Biochemist: The target is a bacterial RelE/ParE family toxin from a type II toxin-antitoxin system.

Its sequence is: MSYKIVTSANFKRKAKPLIKKYPSIKSELAVLGKEIAENPTQGTSLGQNCYKIRLAIRSKSTGKSGGARVITYVVTADEQVVLLTIYDKKNKANPESGELDQLLNDL

The starting antibody Fv is: VH: QVQLVQSGAEVKKPGASVKVSCKASGYTGKFYRMNWMRQAPGQGLEWMGWISFYDGSTKYADKFQGRVTFTLDTSISTAYMELSRLRSDDTAVYYCARPKLPGPYGLVYWGQGTLVTVSS VL: DVVMTQSPLSLPVTLGQPASISCRSSQSLLDRLGNNLLHWYLQKPGQSPQLLIYKASKRASGVPDRFSGSGSGTDFTLKISRVEAEDVGVYYCMQRNRQTVTFGQGTKLEIK

Predicted complex (target, then binder):
Amino acid sequence: MSYKIVTSANFKRKAKPLIKKYPSIKSELAVLGKEIAENPTQGTSLGQNCYKIRLAIRSKSTGKSGGARVITYVVTADEQVVLLTIYDKKNKANPESGELDQLLNDL
Amino acid sequence: QVQLVQSGAEVKKPGASVKVSCKASGYTGKFYRMNWMRQAPGQGLEWMGWISFYDGSTKYADKFQGRVTFTLDTSISTAYMELSRLRSDDTAVYYCARPKLPGPYGLVYWGQGTLVTVSS
Amino acid sequence: DVVMTQSPLSLPVTLGQPASISCRSSQSLLDRLGNNLLHWYLQKPGQSPQLLIYKASKRASGVPDRFSGSGSGTDFTLKISRVEAEDVGVYYCMQRNRQTVTFGQGTKLEIK
Repeated sequence: MSYKIVTSANFKRKAKPLIKKYPSIKSELAVLGKEIAENPTQGTSLGQNCYKIRLAIRSKSTGKSGGARVITYVVTADEQVVLLTIYDKKNKANPESGELDQLLNDL
Repeated sequence: QVQLVQSGAEVKKPGASVKVSCKASGYTGKFYRMNWMRQAPGQGLEWMGWISFYDGSTKYADKFQGRVTFTLDTSISTAYMELSRLRSDDTAVYYCARPKLPGPYGLVYWGQGTLVTVSS
Repeated sequence: DVVMTQSPLSLPVTLGQPASISCRSSQSLLDRLGNNLLHWYLQKPGQSPQLLIYKASKRASGVPDRFSGSGSGTDFTLKISRVEAEDVGVYYCMQRNRQTVTFGQGTKLEIK
């Protein structure tokens, strides 16, 4: 069964400037959404049913720091995956201490 | 902290409909389902279904399919349950409840209950 | 369809003594991430149900540590180490999967 992919208000807010800066992100997010629907637990586990997933950005010029991270929350009781946030990998490697709890509490 | 406040008690005749409201106050977000349960006098809890605040999707328990309708007014954070073609065995206290977070959690916030009495 | 079966349905207990309530599911309640989708509620006389235990073993906020939950898959137990007068009421187990919620029949706990 395929999981339903949904976006949080925070994800929408963080994605807008990235899509403006790197227009290919929109199509890359669409592809990622289909992949997550079939494999909801992909990526690196962060605990609390949350995962960190790499997203390549074709329009980003770049060496090793190219790409973004998408943080997901897998809602097994509802068979949904919530996209919690997105950020440019160059700007931070991982969510900050306590950030995951805050993102979940804001849902 | 979330509070769920339900509409007041109702007395109905068989064949009528009843619409119960459940208003959420406090921070509620939109990523969870409002569940509806009922409890006939002296009986256990019975799940009726849910409605999603995120997309308005619904699930109805088979027993109530075709007689119950869930709706939302998201502008005032209110869920509604309407039960039609009432019978005397629909006499019960009706509850709304939701989890604190979406996911594998229990129903944390419960309304105070709404007594619906169906009598000839 | 998930069927939830509680035992016993009536539980008279002497004040200060332990109590134990069993809940059995017709299907495994483990999800893909290893969570047990089983929760326990207490409904005190005249009140709405209150959550005691979520995910089989985790105490909800404000629940005293004399309440504990255990079990996995299909068999679950709620224990009260020392029953107090305020523990009187009906205890329900509840499963919550993607599509449905099912309650057990309830266990009425009374002081002898």

Structural biologist: All the structures, and every verdict on whether a swap helps binding, harms it or leaves it alone, are computed rather than measured.

Biochemist: Take L:D31S first, numbering sequentially along each chain, with L: for light, H: for heavy and no prefix for the target. What happens?

Structural biologist: L:Asp31, in CDR-L1, rests against Thr76 in a target helix and hydrogen-bonds to it. With serine, the candidate ranks lower than the start, which remains the running best. No reliable pose emerges, but serine may be too short to keep that bond.

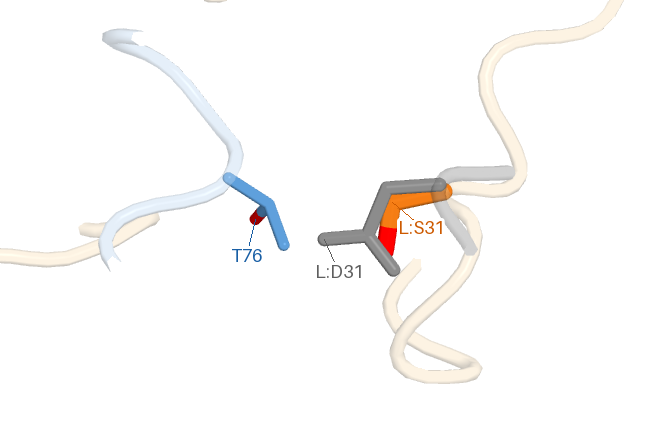
L:D31S is overlaid on the earlier pose beside Thr76, with the old side chain gray, the new one orange and the target's residues blue. These views use one predicted model apiece and draw its polar contacts as dashes; a bond that most other predictions lack is treated as absent in the text.

Biochemist: And L:D31L, at the same spot against Thr76?

Structural biologist: The modelled interaction gets weaker, and the new contacts are uncertain. Leucine roughly resembles aspartate in shape but has no polar group, which suggests that filling the space is not enough.

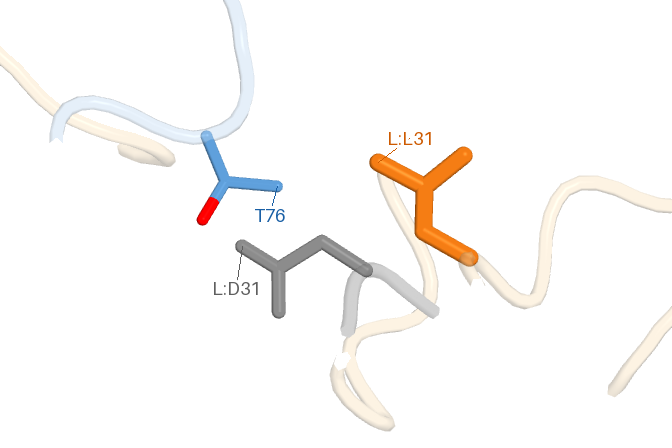
The L:D31L swap is shown with target Thr76.

Biochemist: What about H:L101H, in CDR-H3?

Structural biologist: H:Leu101 only grazes the helical target residues Leu104 and Asn105. Histidine is disfavored by the calculation and gives no dependable pose. Such light contact does not explain the loss, though the leucine might help shape its own loop.

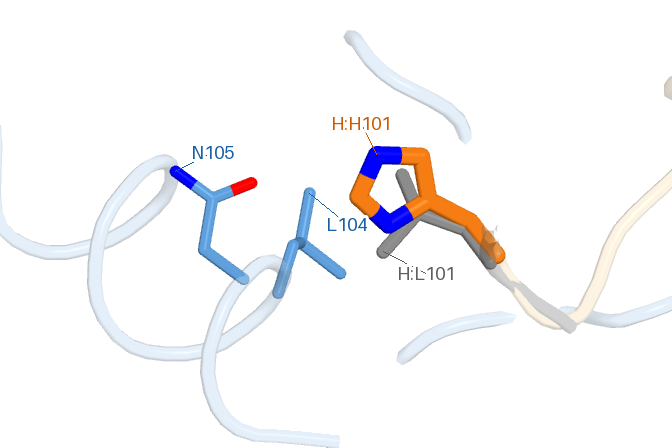
H:L101H appears beside target Leu104 and Asn105.

Biochemist: How does the pair H:G29W/H:P102M do?

Structural biologist: H:Gly29, in CDR-H1, just brushes target Leu107. H:Pro102, in CDR-H3, lies against that leucine, and its backbone hydrogen-bonds to Tyr73. This candidate is a poorer predicted binder and cannot be placed with confidence. Added bulk could crowd Leu107, but I cannot blame either swap separately.

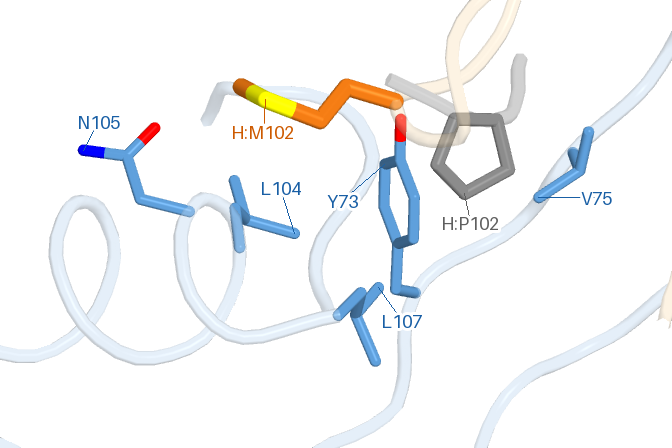
H:P102M is drawn among target Tyr73, Val75, Leu104, Asn105 and Leu107.

Biochemist: What does H:Y54G do in CDR-H2?

Structural biologist: H:Tyr54 leans on Val6 in a target strand. The glycine version ranks lower. Its geometry is unresolved, but removing the ring probably uncovers the valine and loosens the loop.

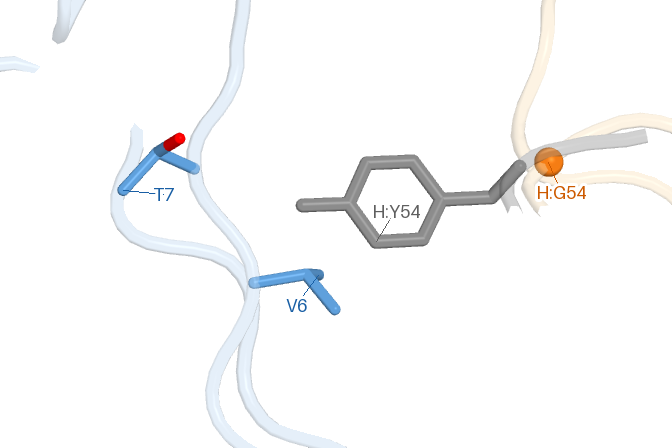
The close-up shows H:Y54G with target Val6 and Thr7.

Biochemist: And H:R33S, in CDR-H1?

Structural biologist: H:Arg33 lies against target Asp78 and forms a salt bridge with it. Serine weakens the modelled interaction. There is no trustworthy pose to inspect, although a short, neutral side chain would presumably give up both the reach and the charge pairing.

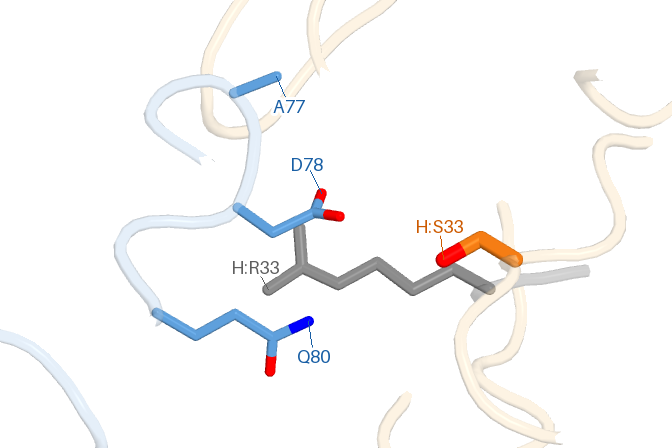
H:R33S is shown near target Ala77, Asp78 and Gln80.

Biochemist: How does the calculation treat H:D55N?

Structural biologist: H:Asp55, in CDR-H2, makes a salt bridge to Lys4 on a target strand. Asparagine is disfavored, so the start is still the running best. The pose is uncertain, but since the amide keeps the size and drops the charge, the charge is probably what counts.

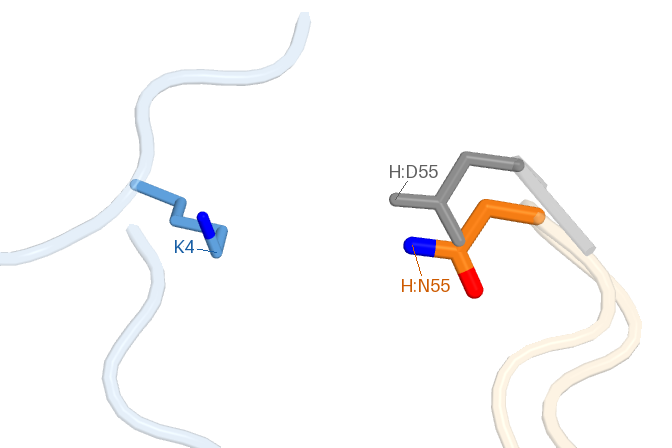
H:D55N is drawn with target Lys4.

Biochemist: What comes of H:F31Y?

Structural biologist: H:Phe31, in CDR-H1, sits on a largely nonpolar target patch of Val6, Thr7, Ser8, Val82 and Leu107. Tyrosine ranks higher, and this candidate becomes the running best. The ring still touches Val6, Ser8 and Leu107, and the residue adds a hydrogen bond to the backbone of Ala9. Elsewhere, L:Arg32 comes to rest on Thr76. The likely benefit is a polar anchor added to much of the old packing.

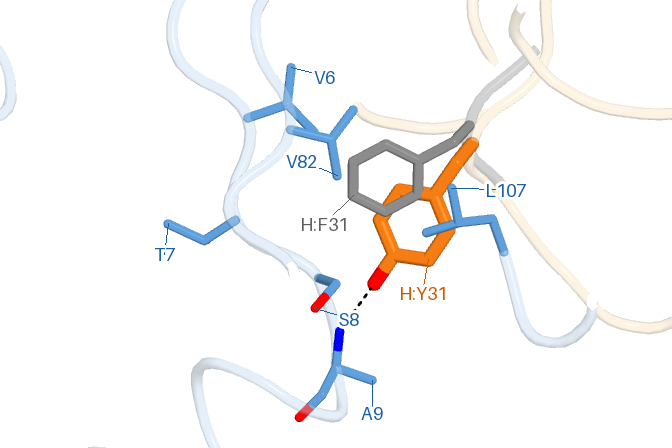
H:F31Y appears among target Val6, Thr7, Ser8, Ala9, Val82 and Leu107.

Biochemist: On that background, what about L:D31I?

Structural biologist: The aspartate still touches and hydrogen-bonds to Thr76. Isoleucine makes a far poorer predicted binder, with no settled pose. Like leucine, it cannot supply the side-chain bond, and its branch near the backbone may fit the loop badly.

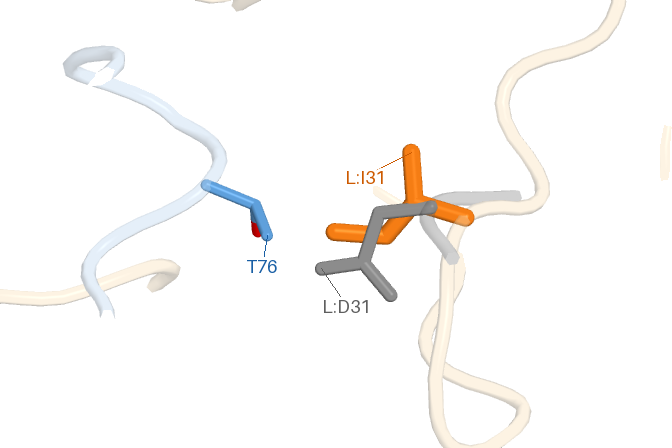
L:D31I is overlaid on the earlier pose next to target Thr76.

Biochemist: And L:Q99N, in CDR-L3?

Structural biologist: L:Gln99 shares a backbone-to-backbone hydrogen bond with target Ala77, touches Asp78 and hydrogen-bonds to Glu79. The modelled interaction gets stronger with asparagine, so the swap joins the running best. Those contacts persist and packing against Glu79 is added, although H:Pro102 loses touch with Val75. The shorter amide may simply fit this stretch more snugly.

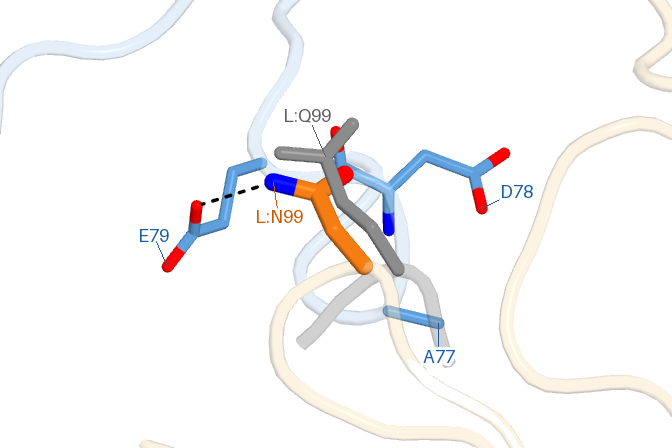
L:Q99N is shown alongside target Ala77, Asp78 and Glu79.

Biochemist: How does H:R33K fare?

Structural biologist: Here H:Arg33 holds Asp78 through packing, a salt bridge and a hydrogen bond to its backbone. The lysine candidate ranks far lower, and its placement is unclear. Lysine keeps the charge but lacks arginine's broad hydrogen-bonding group, which may matter in this particular background.

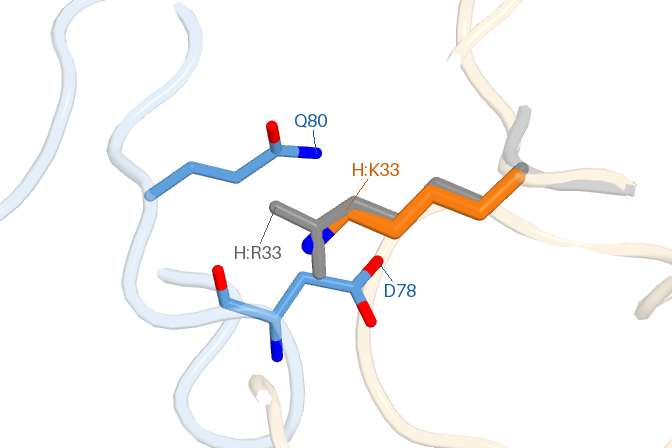
H:R33K is overlaid on the earlier pose with target Asp78 and Gln80.

Biochemist: What happens with H:Y31I?

Structural biologist: H:Tyr31 covers Val6, Ser8 and Leu107 and bonds to the Ala9 backbone. The calculation strongly disfavors isoleucine and offers no firm pose. The hydroxyl is gone, and a side chain that branches so early may spread poorly over the patch.

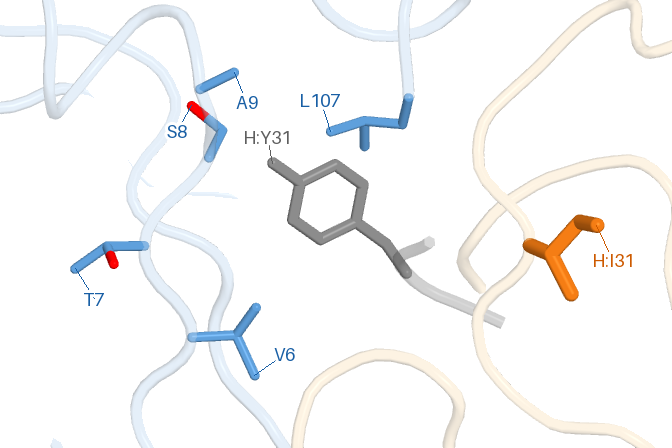
H:Y31I is overlaid on the earlier pose among target Val6, Thr7, Ser8, Ala9 and Leu107.

Biochemist: And the two together, H:Y31I/H:R33K?

Structural biologist: That alters both the tyrosine on the Val6 patch and the arginine on Asp78. The modelled interaction gets much weaker than in the running best, which stays as it is. H:Ile31 now lies against Asp101, Leu104 and Asn105, while H:Lys33 finds no lasting partner. Hydrogen bonds from H:Tyr54 to the Thr7 backbone and between the backbones of L:Arg98 and Ala77 also disappear. Changing both anchors seems to let the antibody slip.

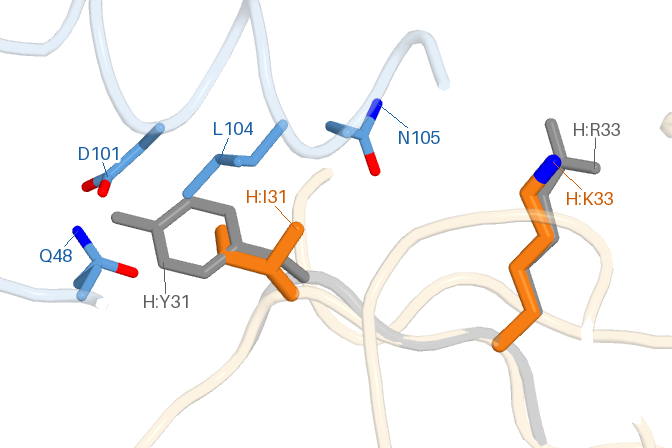
H:Y31I/H:R33K is shown with the old binder laid onto the new pose, near target Gln48, Asp101, Leu104 and Asn105.

Biochemist: What about H:Y31L/L:N97L?

Structural biologist: The tyrosine has the same patch and Ala9 bond, while L:Asn97, in CDR-L3, only skims Thr76 and Ala77. This candidate is a better predicted binder, and both swaps enter the running best. H:Leu31 keeps Val6, Ser8 and Leu107, trading the Ala9 bond for a backbone-to-backbone one with Leu107. L:Leu97 hardly reaches Ala77.

Around them, H:Lys30 also bonds backbone to backbone with Leu107 and no longer sits near the like charge of Lys12. H:Tyr27 gains contact with Asp106, and L:Arg98 with Glu79. The benefit may come from this wider resettling, which this candidate alone cannot assign to either swap.

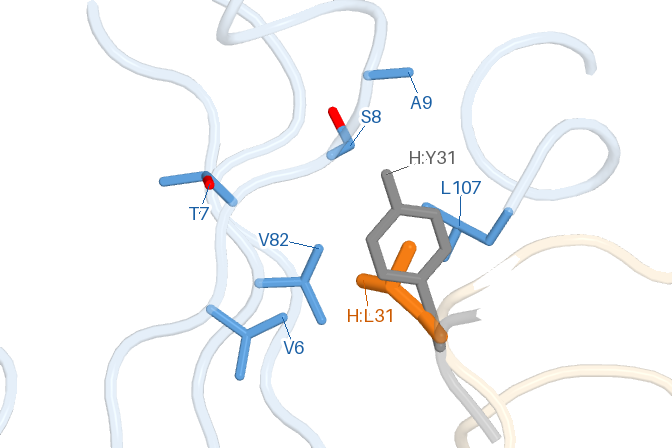
H:Y31L is drawn with target Val6, Thr7, Ser8, Ala9, Val82 and Leu107.

Biochemist: Suppose L:L97N then puts the asparagine back?

Structural biologist: It replaces a leucine that makes only glancing contact with Ala77. The candidate ranks far lower, so L:Leu97 stays. The antibody adopts a different pose, in which L:Asn97 has no consistent target contact. The leucine therefore matters, at least alongside H:Leu31. Its contacts do not explain why; perhaps it supports the shape of CDR-L3.

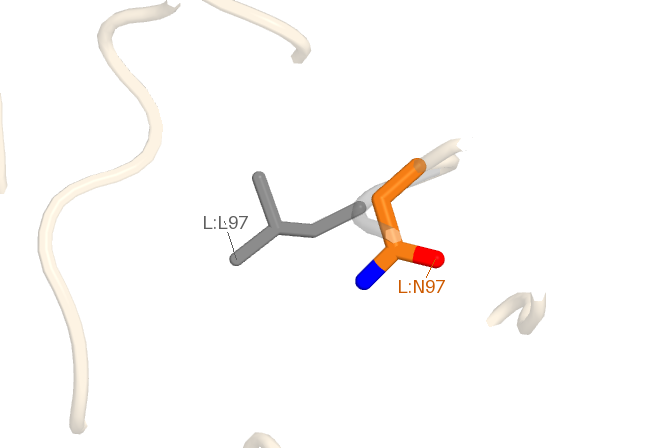
L:L97N is shown with the old binder laid onto the new pose and no target residue near enough to draw.

Biochemist: How does H:R33K/H:P102V compare?

Structural biologist: H:Arg33 still grips the side chain and backbone of Asp78, and H:Pro102 touches Leu107 while its backbone bonds to Tyr73. The pair is favored by the calculation and is carried into the running best. H:Lys33 keeps the packing and salt bridge, and L:Asn99 now supplies a hydrogen bond to the Asp78 backbone. H:Val102 preserves the proline's contacts. However, H:Lys30 and H:Leu31 lose their backbone bonds to Leu107, and H:Tyr27 leaves Asp106.

Since lysine on its own ranks far lower in the earlier background, context appears decisive. Valine may let CDR-H3 settle differently, or the intervening swaps may accommodate lysine, but neither effect is isolated.

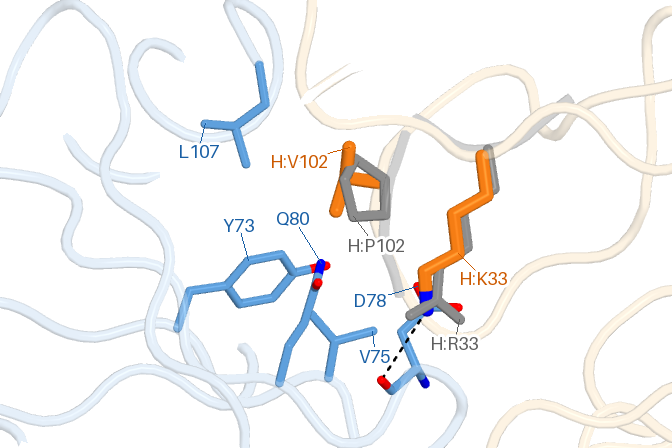
H:R33K/H:P102V appears with target Tyr73, Val75, Asp78, Gln80 and Leu107.

Biochemist: What does H:Y105A do?

Structural biologist: H:Tyr105, in CDR-H3, has only a faint contact with target Tyr73. The candidate ranks about the same, and the running best keeps its tyrosine. Alanine makes no persistent target contact. The backbone bond to Tyr73 passes from H:Val102 to H:Leu101, with the valine now lying against Tyr73. H:Leu31 leaves Leu107 and bonds through its backbone to Gln80, and H:Lys33 loses its salt bridge. These shifts may cancel out, leaving the ring dispensable.

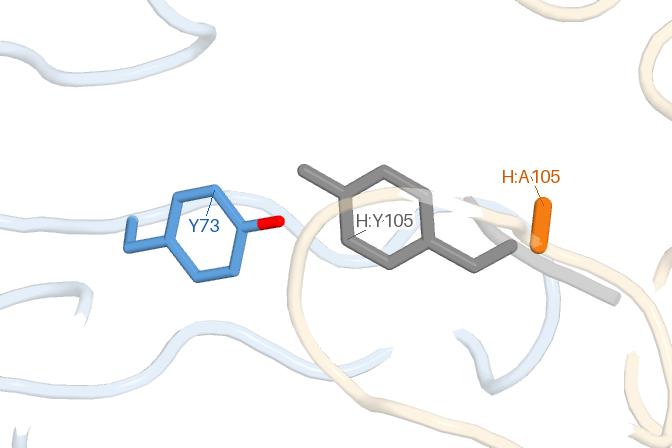
H:Y105A is shown beside target Tyr73.

Biochemist: And H:V102L/L:N99M?

Structural biologist: H:Val102 meets Leu107 and bonds through its backbone to Tyr73. L:Asn99 touches Asp78 and hydrogen-bonds to Glu79 and to the backbones of Ala77 and Asp78. The modelled interaction gets weaker, so neither swap is kept. H:Leu102 retains the valine's contacts and adds Val75. L:Met99 keeps the Ala77 bond and lies against Asp78 and Glu79, but hydrogen-bonds to neither. Elsewhere, L:Arg96 gains contact with Ala77, and H:Tyr54 loses a hydrogen bond to Thr7. The extra packing probably fails to repay the lost polar bonds, though the swaps cannot be judged separately.

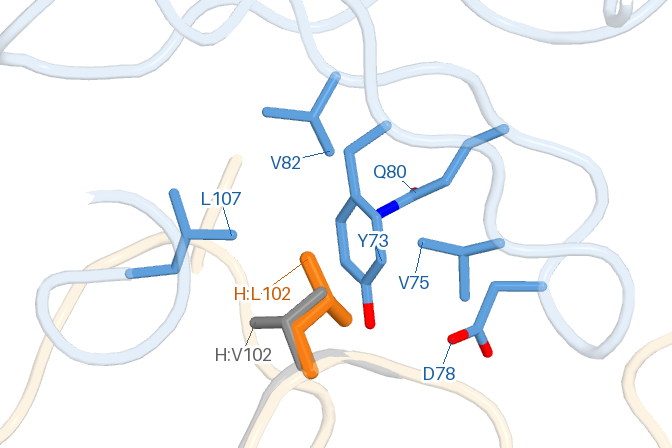
H:V102L is drawn among target Tyr73, Val75, Asp78, Gln80, Val82 and Leu107.

Biochemist: Which candidate stands highest overall?

Structural biologist: The one that differs from the start by H:F31L/H:R33K/H:P102V/L:N97L/L:Q99N. It is a far better predicted binder than the start, and its interface is modelled with confidence.

Its sequence is: VH: QVQLVQSGAEVKKPGASVKVSCKASGYTGKLYKMNWMRQAPGQGLEWMGWISFYDGSTKYADKFQGRVTFTLDTSISTAYMELSRLRSDDTAVYYCARPKLVGPYGLVYWGQGTLVTVSS VL: DVVMTQSPLSLPVTLGQPASISCRSSQSLLDRLGNNLLHWYLQKPGQSPQLLIYKASKRASGVPDRFSGSGSGTDFTLKISRVEAEDVGVYYCMQRLRNTVTFGQGTKLEIK

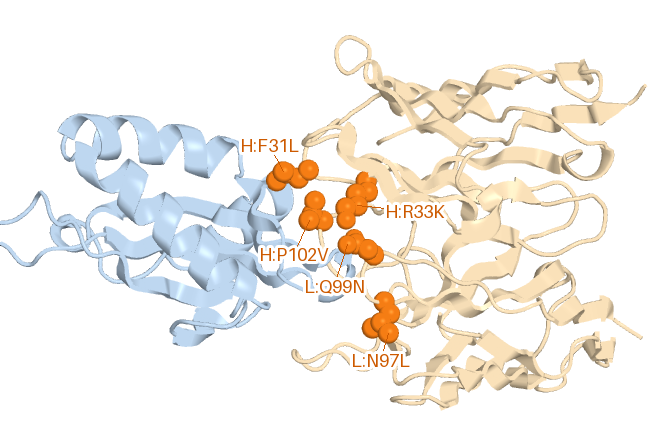
The whole final complex is shown with the target pale blue, the binder pale orange and the side chains that differ from the start as orange spheres.

Biochemist: So what does this target want from a binder?

Structural biologist: The predictions favor polar partners along the stretch from Thr76 to Glu79. That means aspartate at L:31 for Thr76, positive charges at H:33 and L:96 for Asp78, and a short amide at L:99 to bond with Glu79 and the nearby backbone. Lysine at H:33 is favored only in combination, so it is no automatic substitute for arginine.

They also favor nonpolar cover for the patch around Val6, Val82 and Leu107, provided by H:Tyr54, H:Tyr27, H:Val102 and the residue at H:31. Tyrosine suits H:31, as does leucine when L:Leu97 accompanies it. Nearby, Lys4 calls for a negative charge at H:55, while L:Leu33 covers Asn49, Val74 and Thr76 from the light chain.

The calculation argues against serine or aliphatic residues at L:31, isoleucine at H:31, removing the charge at H:33 or H:55, and stripping the ring from H:54. Sparse contact is a poor guide to what can change: H:Tyr105 tolerates alanine, yet the polar replacements at H:Leu101 and L:Leu97 both weaken predicted binding.